Substitutions in a nanobody against a nuclear transport factor 2 family protein

The target is a nuclear transport factor 2 family protein from Ferrovibrio.

Target sequence: MSRAVLDSYYAALRAGDFATLERLLTPDVCVQYDGPADVLPWSGRHDGFAGYRRFLTLVREALELVEMVPDATVTEGEWIVMMGRGVWRARSSGREIRVGSTNAFRFRDGLIAEYRVYTDTAAFAALLSSQ

Starting nanobody, numbered sequentially along the chain: EVQLQESGGGLVQAGGSLRLSCAASGRTFSTYFMGWFRQAPGKEREFVAEIEGDDGKTYYADSVKGRFTISRDNAKNTVYLQMNSLKPEDTAVYYCAAVRSFWGQYAYWGQGTQVTVSS

This is the structural model for those sequences.
């Protein structure tokens, strides 16, 4: 059940299908990204579908995900945690970094209720602070 | 990294069929998510269909379900879109696209092929 929802979530995300994305999230969904907000403006907590869309927009305006290699998926209780390694490109400079990321999803009633991102925010801050 | 070239577009009468092909260059074709998008004049580009690399799972926009079929031939590095029961509203430029990351958005795009469905 939850894995199928997560698969549908990523397919909708790849497709830009925001109507489907909204149906896969709880109304009170939250996104958490722990990072320095002055350099990574998508940092912090984002609530609701409007918050989720704002988070996604900020990331996509600054960064392009060039490649992602999945490493592992772990399921524990309400959580599905996906680990991988990615190549990210800053749209402003064309410079790239390679970092690991962990994307954790908490499910409630078969929908995504929480999304947390853990990654090398120091590497992203350095990437975007170029002169 | 991957280059994409669409073919198979053209003029077809409503109710007819057409098959689009997308040739991909690159050694890792089988691991890419491959998709078809379309853009009608004055409209935003919209998703049509997607096929996953290793598992072969497919996804379709509601407007084309039951009429369009995406498939891939990994030996030929080619993805296909079989379009049946075509309607005038299917008229658009059709783009093949690819992404390696299930987390990301489609990053590699073909030049597009025109499909025109006459009434």
């Amino acid at each position: 059940m939850s894995r199928a929802v997560l698969d549908s979530y990523y397919a909708a995300l790849r497709a830009g299908d925001f109507a489907t994305l909204e149906r896969l999230l709880t109304p009170d969904v939250c996104v958490q990204y722990d990072g320095p907000a002055d350099v990574l403006p998508w940092s912090g907590r984002h609530d609701g579908f409007a918050g989720y869309r704002r988070f996604l927009t900020l990331v996509r305006e600054a960064l392009e995900l060039v490649e992602m290699v999945p490493d592992a998926t772990v399921t524990e209780g309400e959580w599905i945690v996906m680990m991988g390694r990615g190549v990210w490109r800053a749209r402003s400079s064309g410079r790239e970094i390679r970092v690991g990321s962990t994307n954790a999803f908490r499910f409630r009633d078969g929908l995504i209720a929480e999304y947390r991102v853990y990654t090398d925010t120091a590497a992203f801050a350095a990437l975007l602070s170029s002169q | 990294e991957v280059q994409l070239q669409e073919s198979g577009g053209g003029l077809v009468q409503a109710g007819g069929s057409l098959r689009l092909s997308c040739a991909a260059s690159g050694r890792t074709f089988s691991t890419y998510f491959m998709g078809w998008f379309r853009q009608a004049p004055g409209k935003e580009r919209e998703f049509v269909a997607e096929i996953e690399g290793d598992d072969g799972k497919t996804y379709y926009a509601d407007s084309v379900k039951g009429r369009f079929t995406i498939s891939r031939d990994n030996a030929k590095n080619t993805v296909y879109l079989q379009m049946n029961s075509l309607k005038p509203e299917d008229t658009a430029v059709y783009y093949c696209a690819a992404v390696r990351s299930f987390w990301g958005q489609y990053a590699y795009w073909g030049q597009g092929t025109q499909v025109t469905v006459s009434s």

All structures here, and all verdicts on whether a substitution helps or harms binding, are computed rather than measured.

Trial 1 makes Glu50Lys in the starting nanobody, the initial reference, and the variant is far inferior by the score. Glu50, in CDR2, forms a salt bridge with target Arg14. Lysine would put two positive charges together, a plausible reason why the variant cannot be placed reliably on the target.

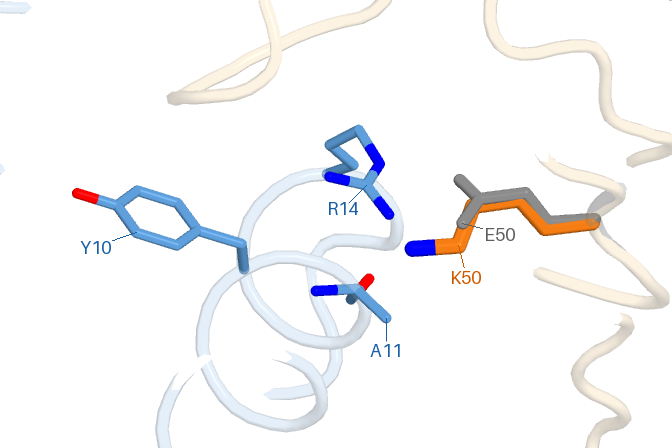
Glu50Lys is overlaid on the reference near target Tyr10, Ala11 and Arg14, with the old side chain gray, the new one orange and target residues blue. Throughout, dashed lines are the polar contacts of just the one model drawn; the text goes by what most predictions agree on, which may be fewer bonds.

Trial 2, Glu52Leu/Tyr59Trp, gives a design much less likely to bind, by the model. In the reference's CDR2, Glu52 grazes target Arg14 and Tyr59 rests against target Ala11. The variant's contacts are uncertain. Losing a negative charge near the arginine or crowding the alanine with a larger ring could each be responsible.

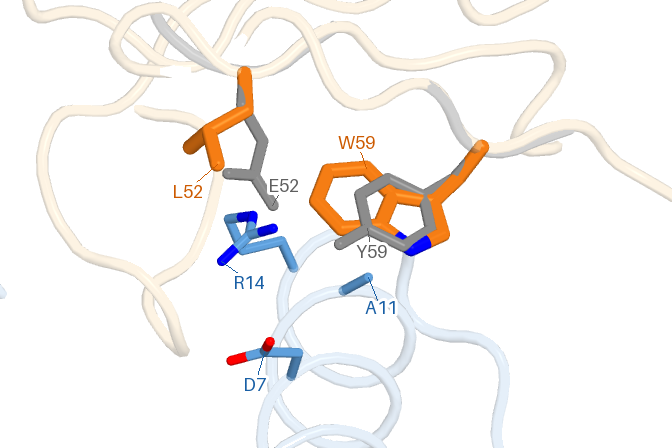
Glu52Leu/Tyr59Trp is overlaid on the reference beside target Asp7, Ala11 and Arg14.

Trial 3 introduces Gln105Pro in CDR3 and is inferior by the score. Gln105 lies against target Arg60 and hydrogen-bonds to it. Proline's side chain cannot make that bond and restricts the backbone, so it may also distort the loop, though no dependable complex is available to show this.

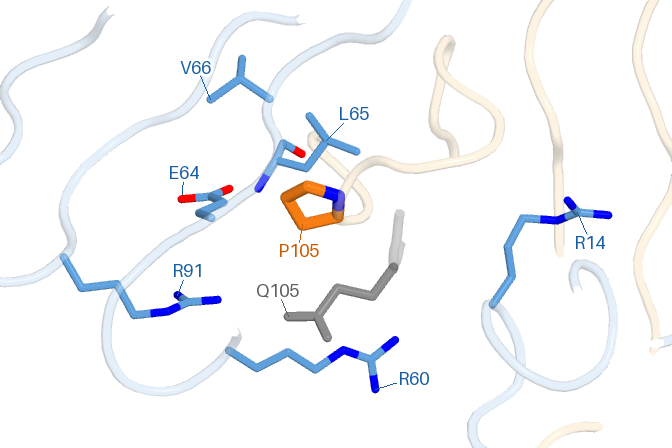
Gln105Pro is overlaid on the reference near target Arg60, Glu64 and Leu65.

In trial 4, Phe33Trp/Trp103Phe makes binding far less likely, by the model. Phe33 in CDR1 contacts target Arg14, while Trp103 in CDR3 covers a hydrophobic patch of target Tyr10, Met68, Met82 and Met83. Both positions stay aromatic, yet the variant finds no convincing placement, which suggests that ring size or shape matters at one or both.

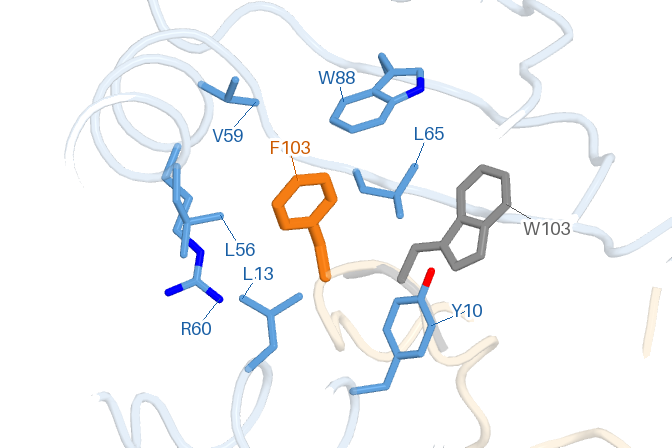
Trp103Phe is shown with target Tyr10, Leu13, Leu56 and Leu65.

Trial 5 combines Val99Gln/Gln105Tyr in CDR3, and by the score it is greatly inferior. Val99 only brushes target Arg14, and Gln105 supplies the hydrogen bond to target Arg60. Both replacements are larger and may fit the loop poorly, but the new geometry is too uncertain to assign a cause.

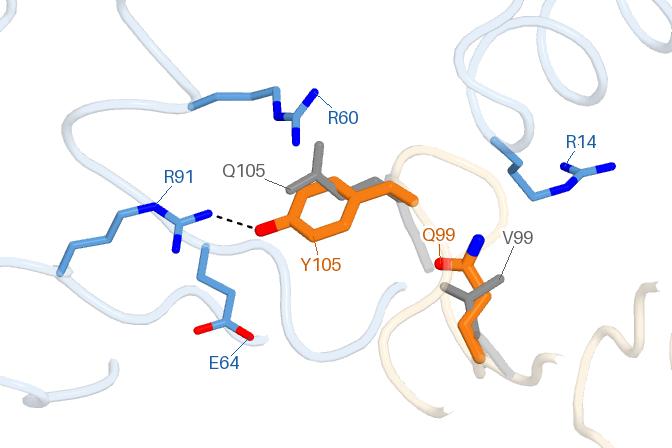
Val99Gln/Gln105Tyr appears with target Arg14, Arg60, Glu64 and Arg91.

Trial 6, Trp103His/Gln105Tyr, is less likely to bind than the reference, by the model. Histidine is smaller and more polar than tryptophan, so it probably covers target Tyr10 and the methionines less well, and tyrosine may not preserve the bond to target Arg60. With no trustworthy structure and two simultaneous changes, both explanations remain open.

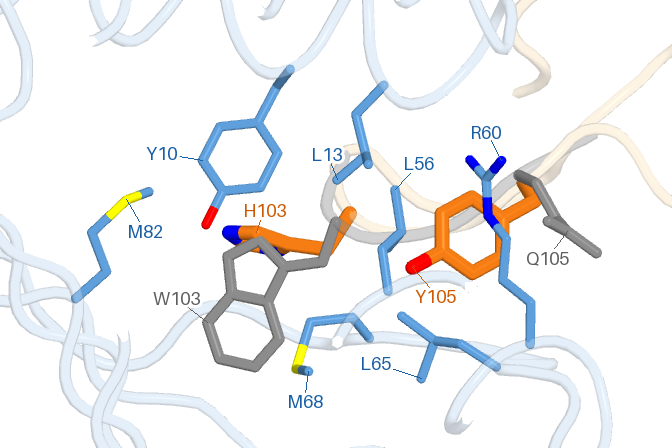
Trp103His/Gln105Tyr is drawn with target Tyr10, Arg60, Met68 and Met82.

Trial 7 makes Tyr59Phe/Phe102Tyr, which is superior by the score and becomes the reference. In CDR2, Phe59 keeps the contact with target Ala11 without a hydroxyl. In CDR3, Tyr102 retains the old ring's packing against target Tyr10, Pro70 and Met82 and the backbone hydrogen bond to target Arg14, and adds a hydrogen bond to target Asp7. Gaining a polar contact at no cost in packing may explain the result, although neither substitution is tested alone.

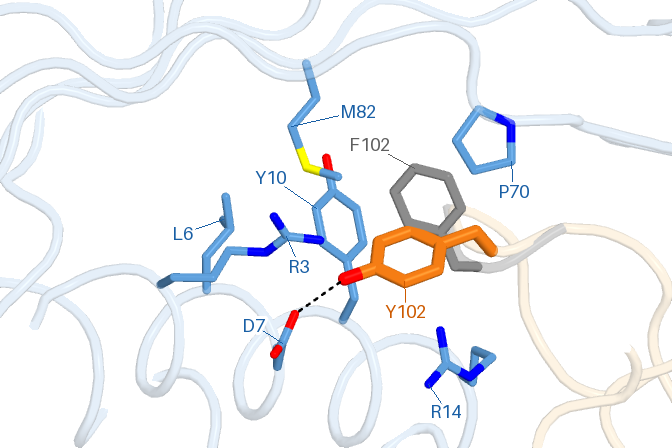
Phe102Tyr is shown among target Asp7, Tyr10, Pro70 and Met82.

Trial 8 applies Tyr102Ser to this new reference and is inferior by the score. Serine keeps the backbone hydrogen bond to target Arg14 but loses the bond to Asp7 and the packing against Tyr10, Pro70 and Met82. Elsewhere, binder Trp103 loses contact with target Ser101, and binder Tyr106 loses a backbone hydrogen bond with target Arg14. The ring therefore seems both to fill a hydrophobic site and to steady the loop around it.

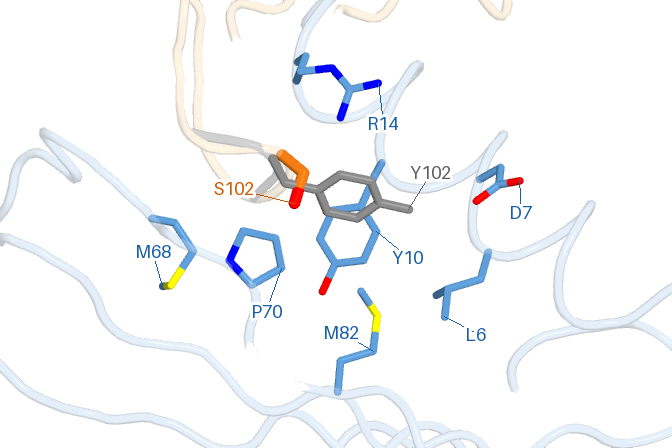
Tyr102Ser is shown with target Asp7, Tyr10, Arg14, Pro70 and Met82.

With Glu50Gln/Tyr102Leu, trial 9 is much less likely to bind, by the model. Glutamine lacks the charge for the salt bridge to target Arg14. Leucine is hydrophobic but offers neither a flat ring for target Tyr10 and Pro70 nor a hydroxyl for Asp7. Either loss could matter, and the variant's placement is unresolved.

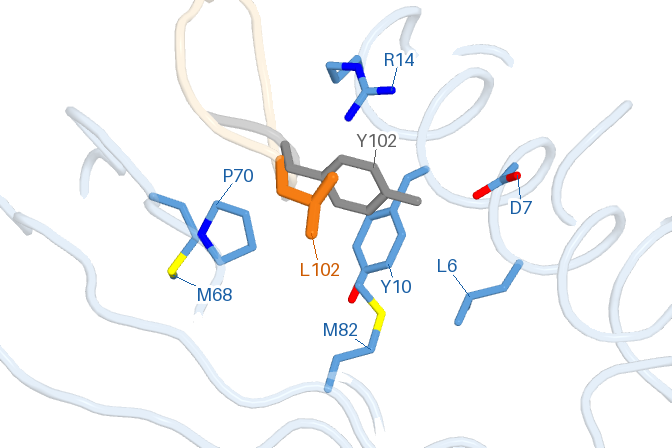
Tyr102Leu appears beside target Asp7, Tyr10, Pro70 and Met82.

Trial 10 is the single substitution Val99Thr, which proves superior by the score and is carried forward. Threonine is close to valine in size but more polar, and both make only glancing contact with target Arg14. Nearby, binder Arg100 gains a backbone-to-backbone hydrogen bond with target Met68, while binder Ser101 stops packing against that methionine. The benefit may thus be indirect, through a small adjustment of CDR3.

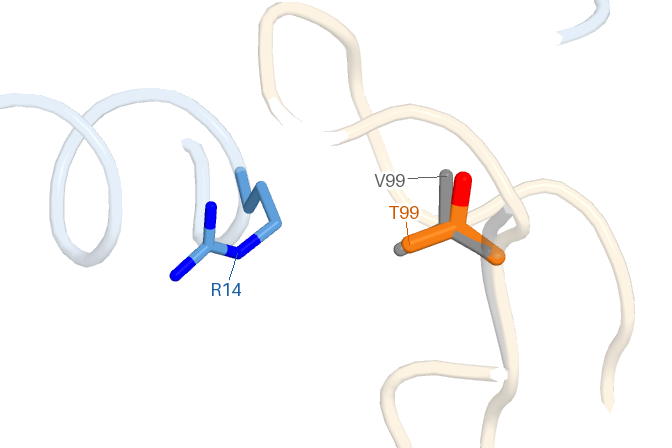
Val99Thr is drawn beside target Arg14.

Trial 11 tests Ser101Tyr, and the result is far inferior by the score. In the reference, this small CDR3 residue fits against target Leu65 and Glu67. There is probably no room for a tyrosine ring so close to the target strand, though the variant yields no reliable complex in which to see a clash.

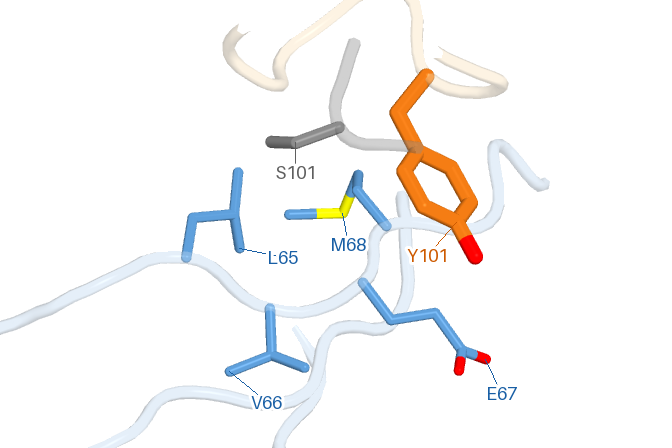
Ser101Tyr is shown with target Leu65, Val66, Glu67 and Met68.

Trial 12, Lys57Pro/Arg100Gly, leaves the nanobody far less likely to bind, by the model. Lys57 in CDR2 forms a salt bridge with target Asp7. Arg100 in CDR3 lies along target Glu67, pairs with its charge and bonds to the backbone of target Met68. The new contacts cannot be assigned, but removing both positive charges while changing the flexibility of two loops is plausibly costly.

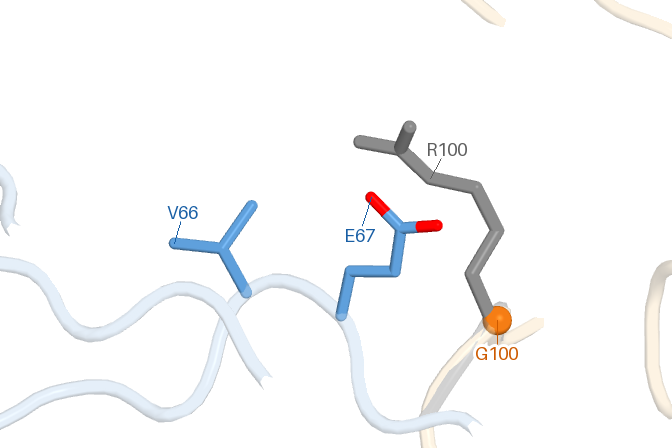
Arg100Gly is overlaid on the reference near target Val66 and Glu67.

Trial 13 makes Glu50Asn alone and is greatly inferior by the score. The shorter, neutral asparagine hardly reaches target Arg14, and the salt bridge disappears. Together with the lysine and glutamine variants, this suggests that position 50 needs a negative charge on a side chain long enough to meet the arginine.

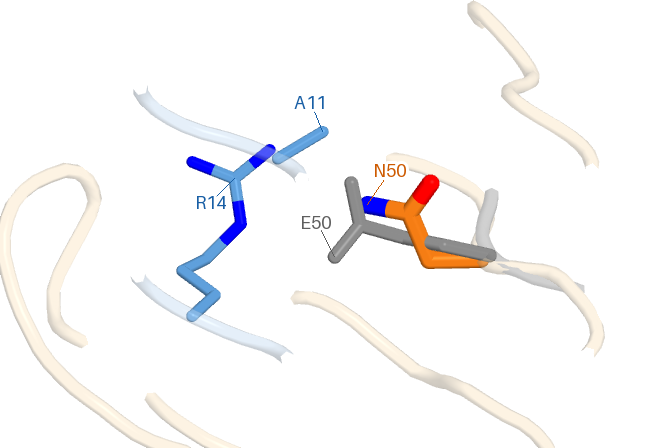
Glu50Asn appears with target Ala11 and Arg14.

In trial 14, Phe33Glu/Arg100Ile is much less likely to bind, by the model. Binder Glu33 still touches target Arg14 but forms no salt bridge in exchange for the lost ring. Binder Ile100 keeps the packing against target Glu67 and the backbone bond to Met68, but loses the charge pairing. Binder Tyr102 also loses its bond to target Asp7. Staying in contact is apparently not enough when the chemistry changes, although the two substitutions cannot be judged separately.

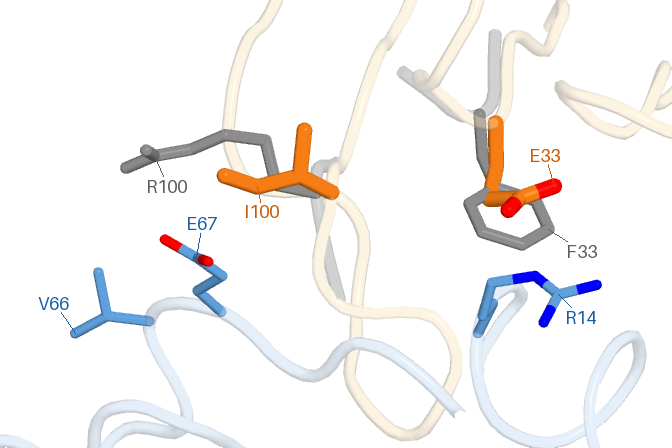
Phe33Glu/Arg100Ile is shown with target Arg14, Val66 and Glu67.

Trial 15 brings in Ser101Ala/Gln105Glu, and this design, superior by the score, becomes the reference. Ala101 stays small and keeps the contacts with target Leu65 and Glu67. Gln105 by this stage only rests against target Arg60, whereas Glu105 adds a salt bridge, a plausible but unisolated source of the gain. Binder Tyr102 picks up target Met68 and loses its hydrogen bond to Asp7, so that bond appears dispensable. Binder Trp103 gives up contacts with target Met83 and Gly84.

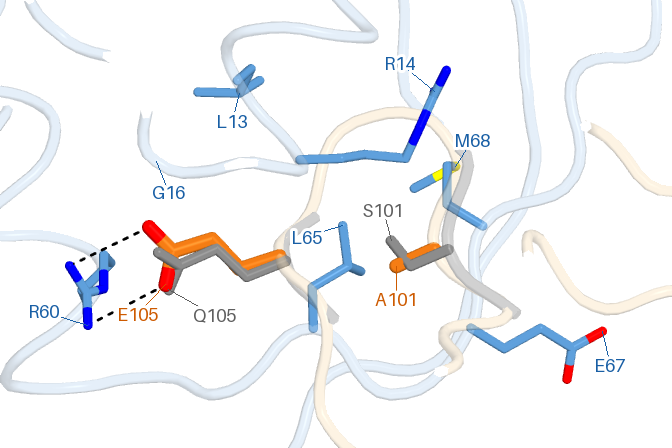
Ser101Ala/Gln105Glu is drawn with target Arg60, Leu65, Glu67 and Met68.

Trial 16, Arg100Leu/Tyr106Leu, is far inferior by the score. Leucine at 100 cannot form the salt bridge with target Glu67. Tyr106, also in CDR3, lies against target Arg14 and shares a backbone hydrogen bond with it, and leucine there removes an aromatic face of the kind that suits arginine. Either change may contribute, but the predicted complex is too uncertain to tell.

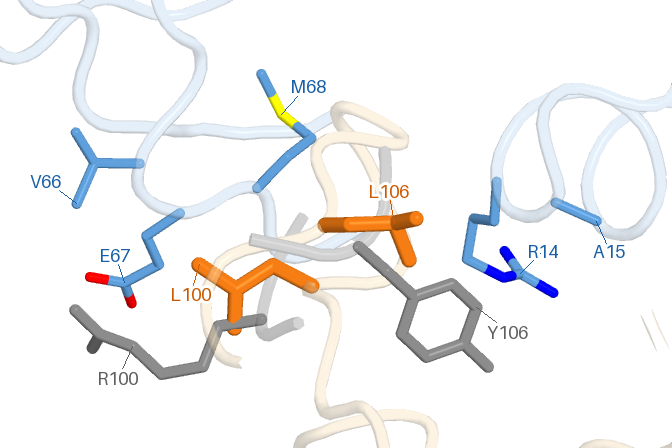
Arg100Leu/Tyr106Leu is overlaid on the reference near target Arg14, Ala15, Glu67 and Met68.

The best design overall comes from trial 15 and carries Tyr59Phe/Val99Thr/Ser101Ala/Phe102Tyr/Gln105Glu. By the model, it is far more likely to bind than the starting nanobody.

Final sequence: EVQLQESGGGLVQAGGSLRLSCAASGRTFSTYFMGWFRQAPGKEREFVAEIEGDDGKTFYADSVKGRFTISRDNAKNTVYLQMNSLKPEDTAVYYCAATRAYWGEYAYWGQGTQVTVSS

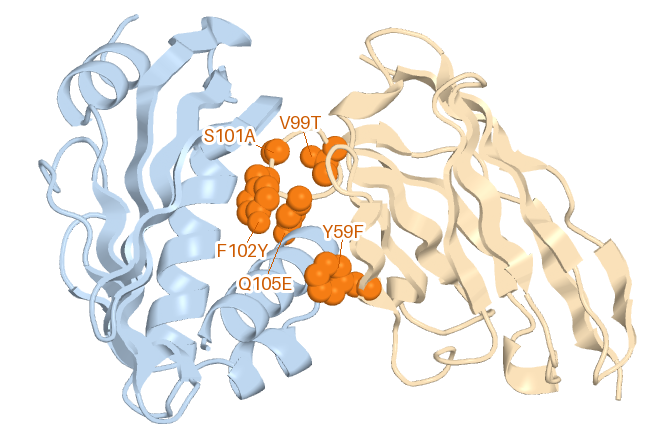
The whole final complex is shown with the target pale blue, the binder pale orange and the side chains that differ from the start as orange spheres.

The predictions favor a binder that surrounds target Arg14 with acidic and aromatic side chains. In the final design, binder Glu50 and Glu52 form salt bridges to it, and Phe33 and Tyr106 lie against it. The evidence is clearest for Glu50. Complementary charges also appear favored elsewhere: binder Lys57 with target Asp7, binder Arg100 with target Glu67, and binder Glu105 with target Arg60.

For the target's hydrophobic patch around Tyr10, Met68, Pro70 and Met82, the predictions favor large aromatics, here binder Tyr102 and Trp103. Binder Phe59 covers target Ala11, and framework Phe37 and Phe47 cover target Ala15, though those two are never varied. CDR3 does best with threonine at 99 and a small residue at 101. The changes to avoid, on these predictions, are neutralizing or reversing the charge at 50, adding bulk at 101, removing the ring at 102 and placing proline at 105. Replacing Arg100 or Trp103 also looks unfavorable, although that evidence comes only from paired substitutions.